The target was a serine protease inhibitor from Crepidotus variabilis.

Target sequence: MAPLPDGRYIIQSVSAKKFIGRSPREDLSLNPKRVMLLPEGIRAPFFEVKSSGSGYKILAGGNPTAEFDRSLWAILLDRPPAEEWKIQAIPQSGPNRYIITKPNGFEGWVLPLDDPETQIAVRPLIIGPSEPPFYPPNQLWEIRPYN

Starting minibinder sequence: MKTKDEIIEELTEKAESIEDAKKLKDMLKDLKEYLEVLKKYPGKGFKSEEEREERVSKYFKEFLEIIKEHVKNSNFTEEEKNEFYKIIDEAMKQ

Here is the predicted structure of the unmutated complex.
């Protein structure tokens, strides 16, 4: 369908109705940084979304994102390698609703808990066995241009 | 012929015998939870219950493929890996 153009975006959890991003209070190490549910009242940080191969690189705070140990991280030192995410519109769930998955189309971004600072998980998605498929709201993302 | 629950239990028992299998154990717990969702979700838009059940089985097998890929890329011994492959591959044939 229509791909996202390259650009800056804000990403919001459909279930929690809160933005996600890197913590505003990270240590200064070069270790991977969490991508997490942000508390209310924080100005939404942007993600850079760039076409790459058949998918997208998604950068948080200028650093590419990847899955490590079943969680979503911003990678400062190229380990693990950046993911080429698949971003798929889910129009049956409403406008601007997406799933974000690994290239396999099955493992993707999940908000496991609605608590502030919960790190985004990367897990096999729950896919409701219906036609068309349904996705629980904690696996659905609203993606809007950053302005 | 093994049920989906029996397949998960057999894989879980094998994973318990392996020292460094935390990620695999977590994935198997996720699969068990997902199976419960698949069983309880009524599903709509199918022509028949058989079509719905085929979709459920497809999703279960897709999850097993993810587990198999994890096992393939793990530090488990070849003997340990082969035990998992045997269970998963047999489940794929059902």
């Amino acid at each position: 369908m229509a791909p996202l153009p390259d650009g800056r975006y804000i990403i919001q959890s459909v279930s929690a109705k809160k933005f996600i991003g890197r913590s505003p209070r990270e240590d200064l190490s070069l270790n991977p940084k969490r991508v997490m549910l942000l508390p209310e009242g924080i100005r939404a940080p942007f993600f850079e979304v760039k076409s790459s191969g058949s998918g997208y690189k998604i950068l948080a705070g200028g650093n590419p994102t990847a899955e490590f140990d079943r969680s979503l991280w911003a990678i400062l030192l190229d380990r693990p390698p950046a993911e080429e995410w698949k971003i798929q519109a889910i129009p049956q769930s409403g406008p601007n609703r997406y799933i974000i998955t690994k290239p396999n189309g099955f493992e993707g971004w999940v908000l496991p808990l609605d608590d502030p600072e919960t790190q985004i998980a990367v897990r096999p998605l729950i896919i409701g066995p219906s036609e068309p498929p349904f996705y629980p709201p904690n696996q659905l993302w609203e993606i809007r241009p950053y302005n | 012929m093994k049920t989906k629950d029996e397949i998960i239990e057999e894989l879980t028992e094998k994973a318990e015998s392996i020292e460094d299998a935390k990620k695999l154990k977590d994935m198997l717990k996720d699969l068990k939870e997902y199976l419960e969702v698949l069983k309880k979700y009524p599903g709509k838009g199918f022509k028949s219950e058989e079509e719905r059940e085929e979709r459920v089985s497809k999703y279960f097998k897709e999850f097993l493929e993810i587990i198999k890929e994890h096992v393939k890329n793990s530090n488990f011994t070849e003997e340990e890996k082969n035990e998992f492959y045997k269970i998963i591959d047999e489940a794929m044939k059902q």

All structures and binding outcomes described here were predicted by computation, and none was measured in an assay.

The first candidate carried Lys23Ile in the binder's second helix, and its predicted affinity was higher than that of the starting design. Lys23 had formed a salt bridge with target Glu67 and rested against target Arg70. Isoleucine gave up the salt bridge but packed against both Asp69 and Arg70, and binder Met27 also came into contact with Arg70. Nonpolar packing on this target loop was apparently worth more than the ion pair. This became the best design so far.

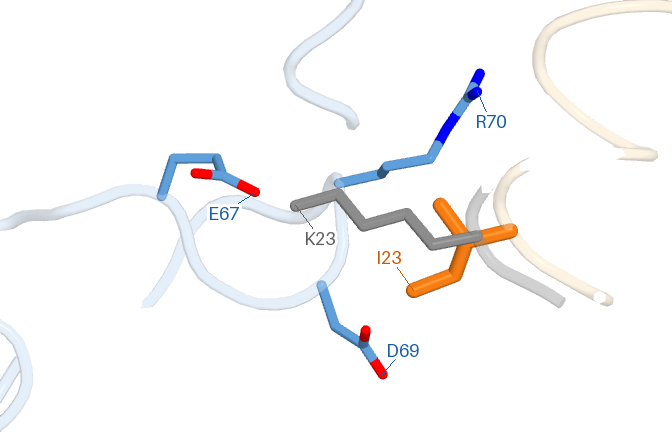
Lys23Ile near target Glu67, Asp69 and Arg70, with the old side chain in gray, the new one in orange and target residues in blue. These views use one predicted model apiece and draw its polar contacts as dashes; the text follows the consensus of the predictions, so the two can differ.

Gly43Asn, in the loop between the binder's second and third helices, decreased predicted affinity sharply. Gly43 had only grazed target Pro129 and Ser130, and asparagine made no lasting contact. Binder Arg55, meanwhile, lost its packing on Pro129 and its hydrogen bond to the Ser130 backbone. Glycine can adopt backbone angles that other residues resist, so the mutation may have reshaped the loop. It was discarded.

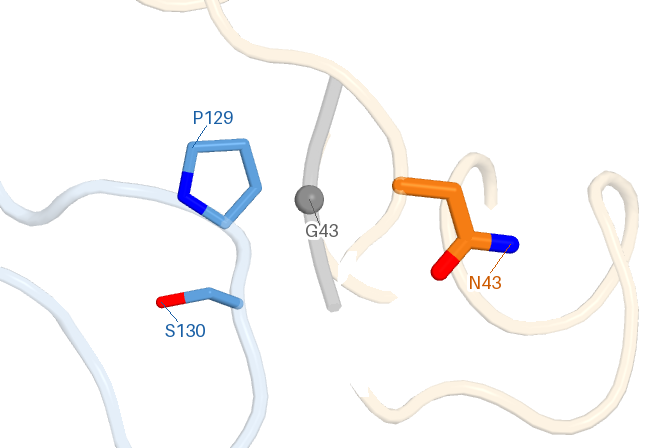
Gly43Asn beside target Pro129 and Ser130.

With Ile66Val, in the third helix, predicted affinity increased. Isoleucine had lain against target Phe106, Glu107 and Pro124, whereas the shorter valine retained only Glu107, and binder Met27 lost its packing on target Arg70. These losses did not explain the gain, although a smaller side chain may have eased crowding. Val66 joined Ile23 in the best design so far.

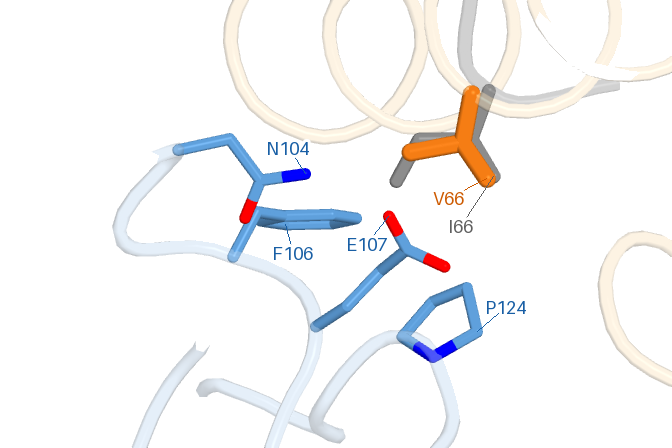
Ile66Val with target Asn104, Phe106, Glu107 and Pro124.

Tyr34Phe, in the second helix, left predicted affinity essentially unchanged. Removing the hydroxyl eliminated a hydrogen bond to the backbone of target Ile127, but the ring stayed against Ile126 and Ile127 and also reached Phe106. Binder Val37 gained contact with Ile126. The added hydrophobic packing plausibly offset the lost bond, and the best design so far was not replaced.

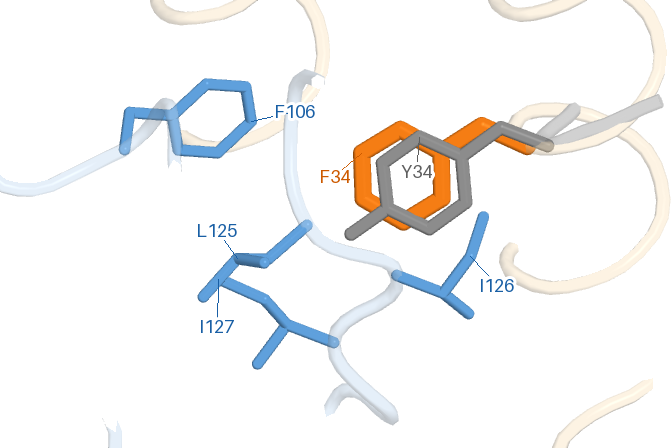
Tyr34Phe among target Phe106, Leu125, Ile126 and Ile127.

The next candidate combined Phe46His in the binder loop with Tyr59Arg in the third helix, and predicted affinity was much lower. Phe46 had covered target Pro129, Ser130 and Glu131, while histidine only brushed Pro129. Arg59 kept the tyrosine's contact with Ile127 and added packing on Phe106 and a hydrogen bond to the Leu125 backbone, but left Pro129. Binder Tyr34 also lost its hold on Ile127. Weaker aromatic cover of Pro129 was a likely cause, though the loss could not be assigned to either mutation. Neither was kept.

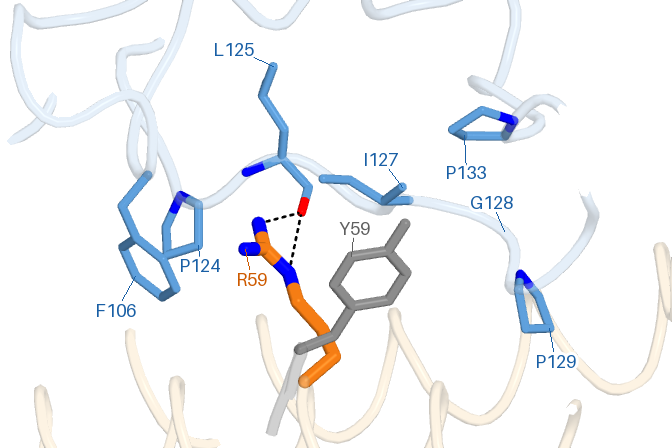
Tyr59Arg with target Phe106, Pro124, Leu125, Ile127, Gly128, Pro129 and Pro133.

Predicted affinity also decreased with Tyr41Asp, another binder loop mutation. The tyrosine had packed against target Gly128, Pro129 and Phe134, none of which the short, charged aspartate engaged steadily. Binder Phe46 slipped away from Ser130 and Glu131 as well. New hydrogen bonds from binder Arg55 and Tyr59 to the target backbone seemingly could not replace a ring on this nonpolar surface, and Tyr41 was retained.

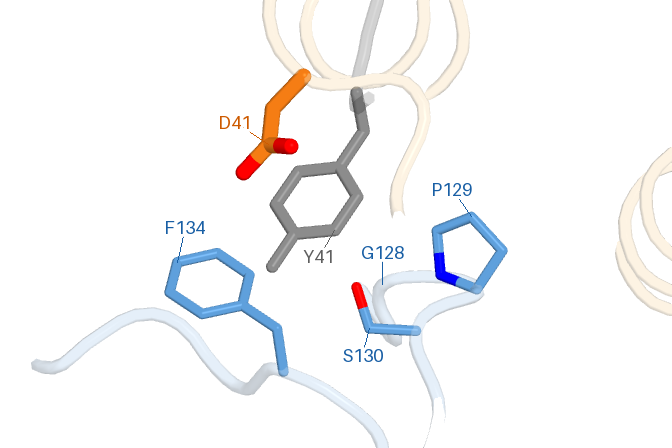
Tyr41Asp near target Gly128, Pro129, Ser130 and Phe134.

Glu62Lys reversed a charge on the third helix with little change in predicted affinity. Both side chains leaned on target Phe106, which suggested that the contact relied on their aliphatic portions and not on the sign of the charge. The mutation was not carried forward.

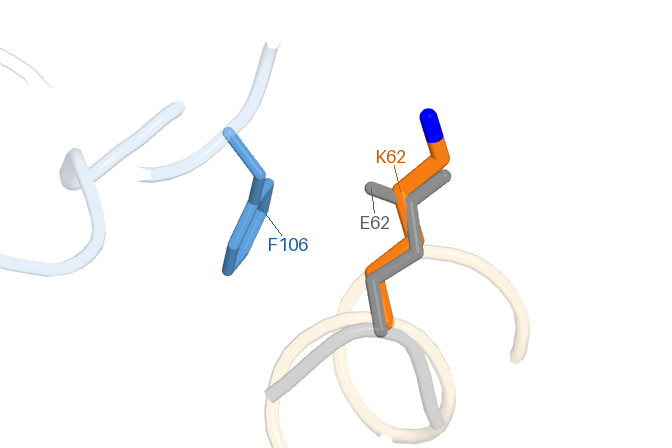
Glu62Lys next to target Phe106.

Pairing Asp26Asn in the second helix with Glu62Ile produced a large decrease in predicted affinity. Asp26 had been in marginal contact with target Arg70, and the neutral asparagine made no stable contact. Ile62 packed on target Phe106, as glutamate had. Elsewhere, binder Val37 and Val66 gained hydrophobic contacts and Phe46 lost target Glu131. Removing a negative charge near Arg70 may have mattered, as may placing a β-branched residue in the helix, but this candidate could not separate the effects. Both mutations were dropped.

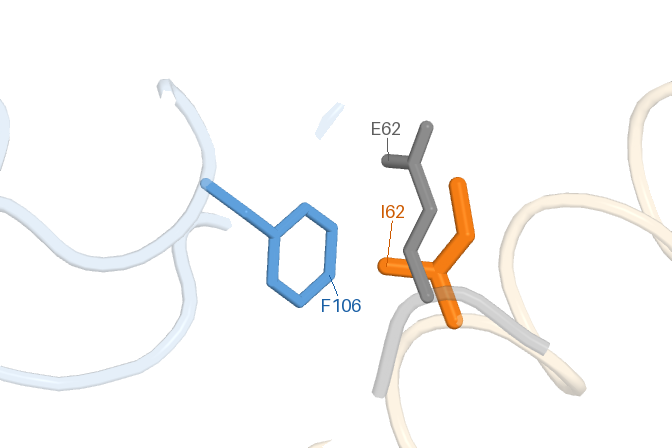
Glu62Ile next to target Phe106.

For Lys44Glu, in the binder loop, predicted affinity was lower. The backbone of Lys44 had been hydrogen-bonded to that of target Glu131, whereas glutamate made only glancing contact with Ser130 and Glu131. Among other shifts, binder Phe46 lost Glu131 and Tyr59 lost Pro129. Although the bond did not involve the side chain, repulsion between the glutamates could have pushed the loops apart. Lys44 stayed.

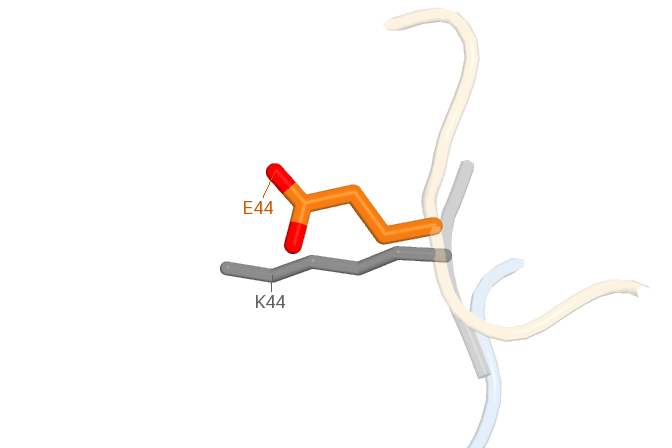
Lys44Glu, with no target residue close enough to be drawn.

Asp26Glu gave about the same predicted affinity as the best design so far. The longer side chain turned a marginal contact with target Arg70 into a salt bridge. That bridge may have added little because the charge was unchanged and binder Asp30 already paired with the same arginine. Aspartate was kept.

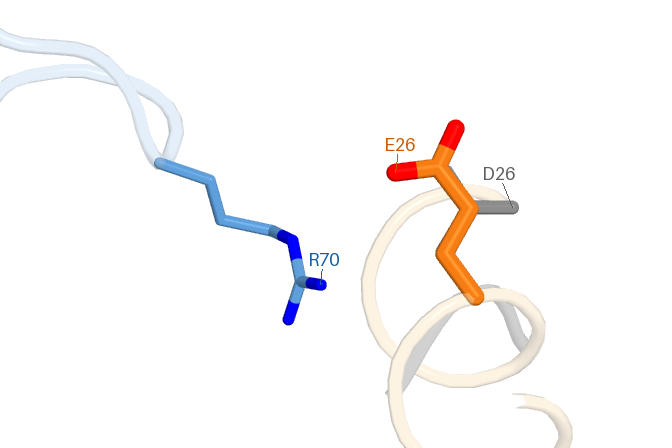
Asp26Glu facing target Arg70.

Predicted affinity decreased when the binder loop carried Phe46Asn. Asparagine formed a hydrogen bond to the backbone of target Pro129 but lost the ring's packing across Pro129, Ser130 and Glu131. Binder Arg55 also lost its hydrogen bond to Ser130, although it and other residues gained some packing. Consistent with the histidine-containing candidate, this position appeared to prefer a broad nonpolar ring to a polar group, and Phe46 remained.

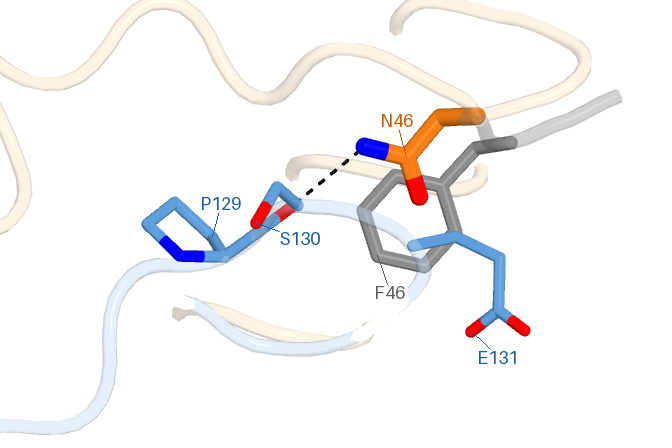
Phe46Asn with target Pro129, Ser130 and Glu131.

Asp26Ile resulted in far lower predicted affinity. Like aspartate, isoleucine scarcely reached target Arg70, so the contacts did not account for the size of the change. Loss of longer-range attraction to the arginine was one possible reason. The candidate was set aside.

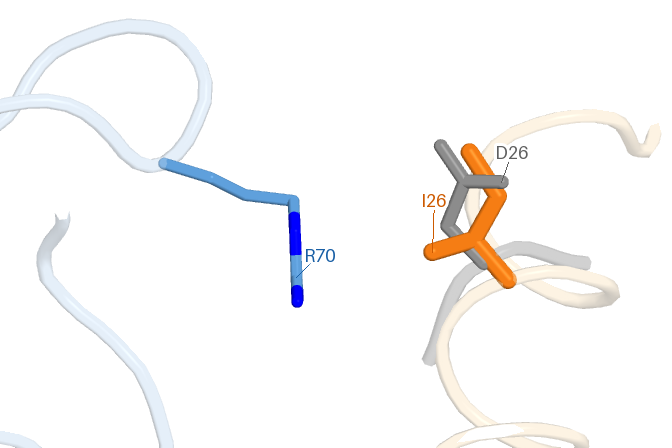
Asp26Ile facing target Arg70.

The candidate with Tyr41Glu had lower predicted affinity than the best design so far. Glutamate only skimmed target Phe134 and did not reproduce the tyrosine's packing on Gly128 and Pro129. Binder Phe46 and Tyr59 also lost contacts with that target loop. Since both acidic replacements were unfavorable, extra length seemed no substitute for an aromatic face, and the tyrosine was again retained.

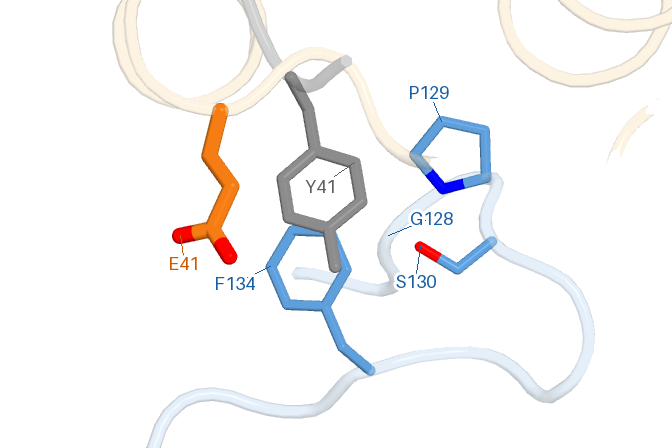
Tyr41Glu near target Gly128, Pro129, Ser130 and Phe134.

Asp26Met decreased predicted affinity, even though methionine packed against target Arg70 where aspartate had hardly reached it. Every candidate with an uncharged residue at binder position 26 had now fared worse, while glutamate was tolerated. This pattern suggested that negative charge mattered more here than direct contact. Methionine was not adopted.

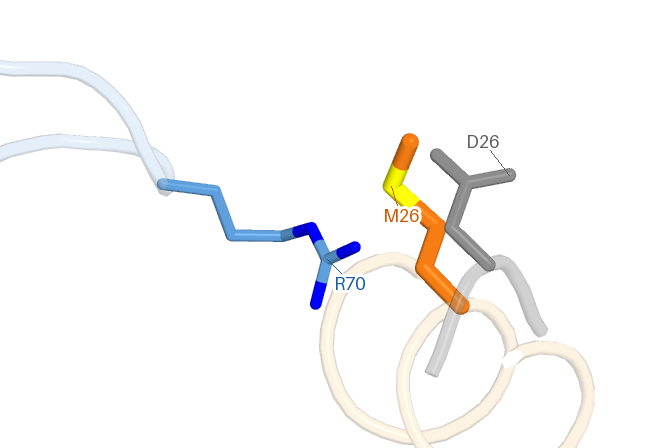
Asp26Met facing target Arg70.

Met27Tyr and Tyr34Phe were then combined in the second helix, and predicted affinity increased. Met27 had been at the fringe of target Arg70, whereas tyrosine packed against Arg70 and Pro124 and formed a hydrogen bond with Glu107. Phe34 again traded the bond to the Ile127 backbone for contact with Phe106. Binder Asp26 settled against Arg70, and Val37 against Ile126. Because Tyr34Phe alone had been neutral, the gain probably came from Tyr27 linking the Arg70 loop to the target's strands, though the mutations may have cooperated. Both entered the best design so far.

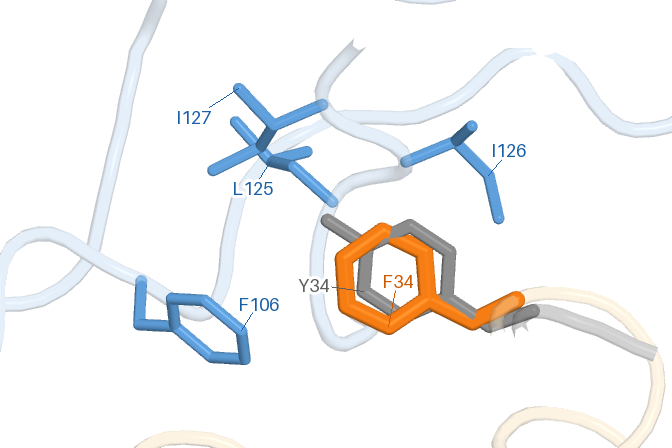
Tyr34Phe among target Phe106, Leu125, Ile126 and Ile127.

On that background, Arg52Glu in the third helix lowered predicted affinity. Neither side chain did more than graze target Pro129, but binder Tyr41 lost its packing on Gly128 and Pro129, and Arg55 lost Pro129 too. The effect therefore seemed indirect, perhaps because the charge reversal disturbed neighboring binder residues or repelled target Glu131. Arg52 was kept.

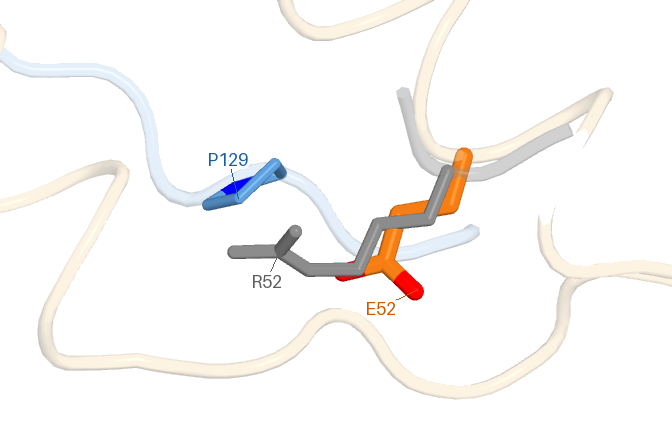
Arg52Glu near target Pro129.

The best design overall carried Lys23Ile, Met27Tyr, Tyr34Phe and Ile66Val. Its predicted affinity was much higher than that of the starting design, and its interface was modelled with confidence.

Final sequence: MKTKDEIIEELTEKAESIEDAKILKDYLKDLKEFLEVLKKYPGKGFKSEEEREERVSKYFKEFLEVIKEHVKNSNFTEEEKNEFYKIIDEAMKQ

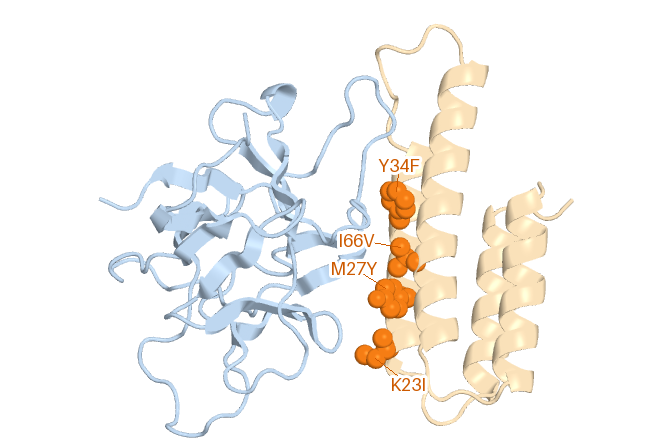
The final complex, with the target in pale blue, the binder in pale orange and side chains that differ from the start as orange spheres.

Overall, the predictions favored aromatic and hydrophobic cover of target Phe106 and the stretch from Pro124 to Phe134. Binder Tyr41, Phe46 and Tyr59 surrounded Pro129, supported by Leu38, Arg55 and Val56, while Phe34, Val37 and Phe63 covered the nonpolar surface around Phe106 and Ile126. Position 34 accepted tyrosine or phenylalanine, position 62 accepted glutamate or lysine, and position 66 favored valine over isoleucine. Around target Arg70, the preferred arrangement was isoleucine at binder position 23, an acidic residue at 26 alongside Asp30, and a tyrosine at 27 able to reach target Glu107.

The predictions argued against replacing the binder's rings at 41 and 46 with acidic or polar side chains, removing the charge at 26, exchanging Gly43 for asparagine, or turning Lys44 or Arg52 acidic. A new hydrogen bond or salt bridge was not by itself enough to increase predicted affinity, particularly when it came at the expense of packing on target Pro129.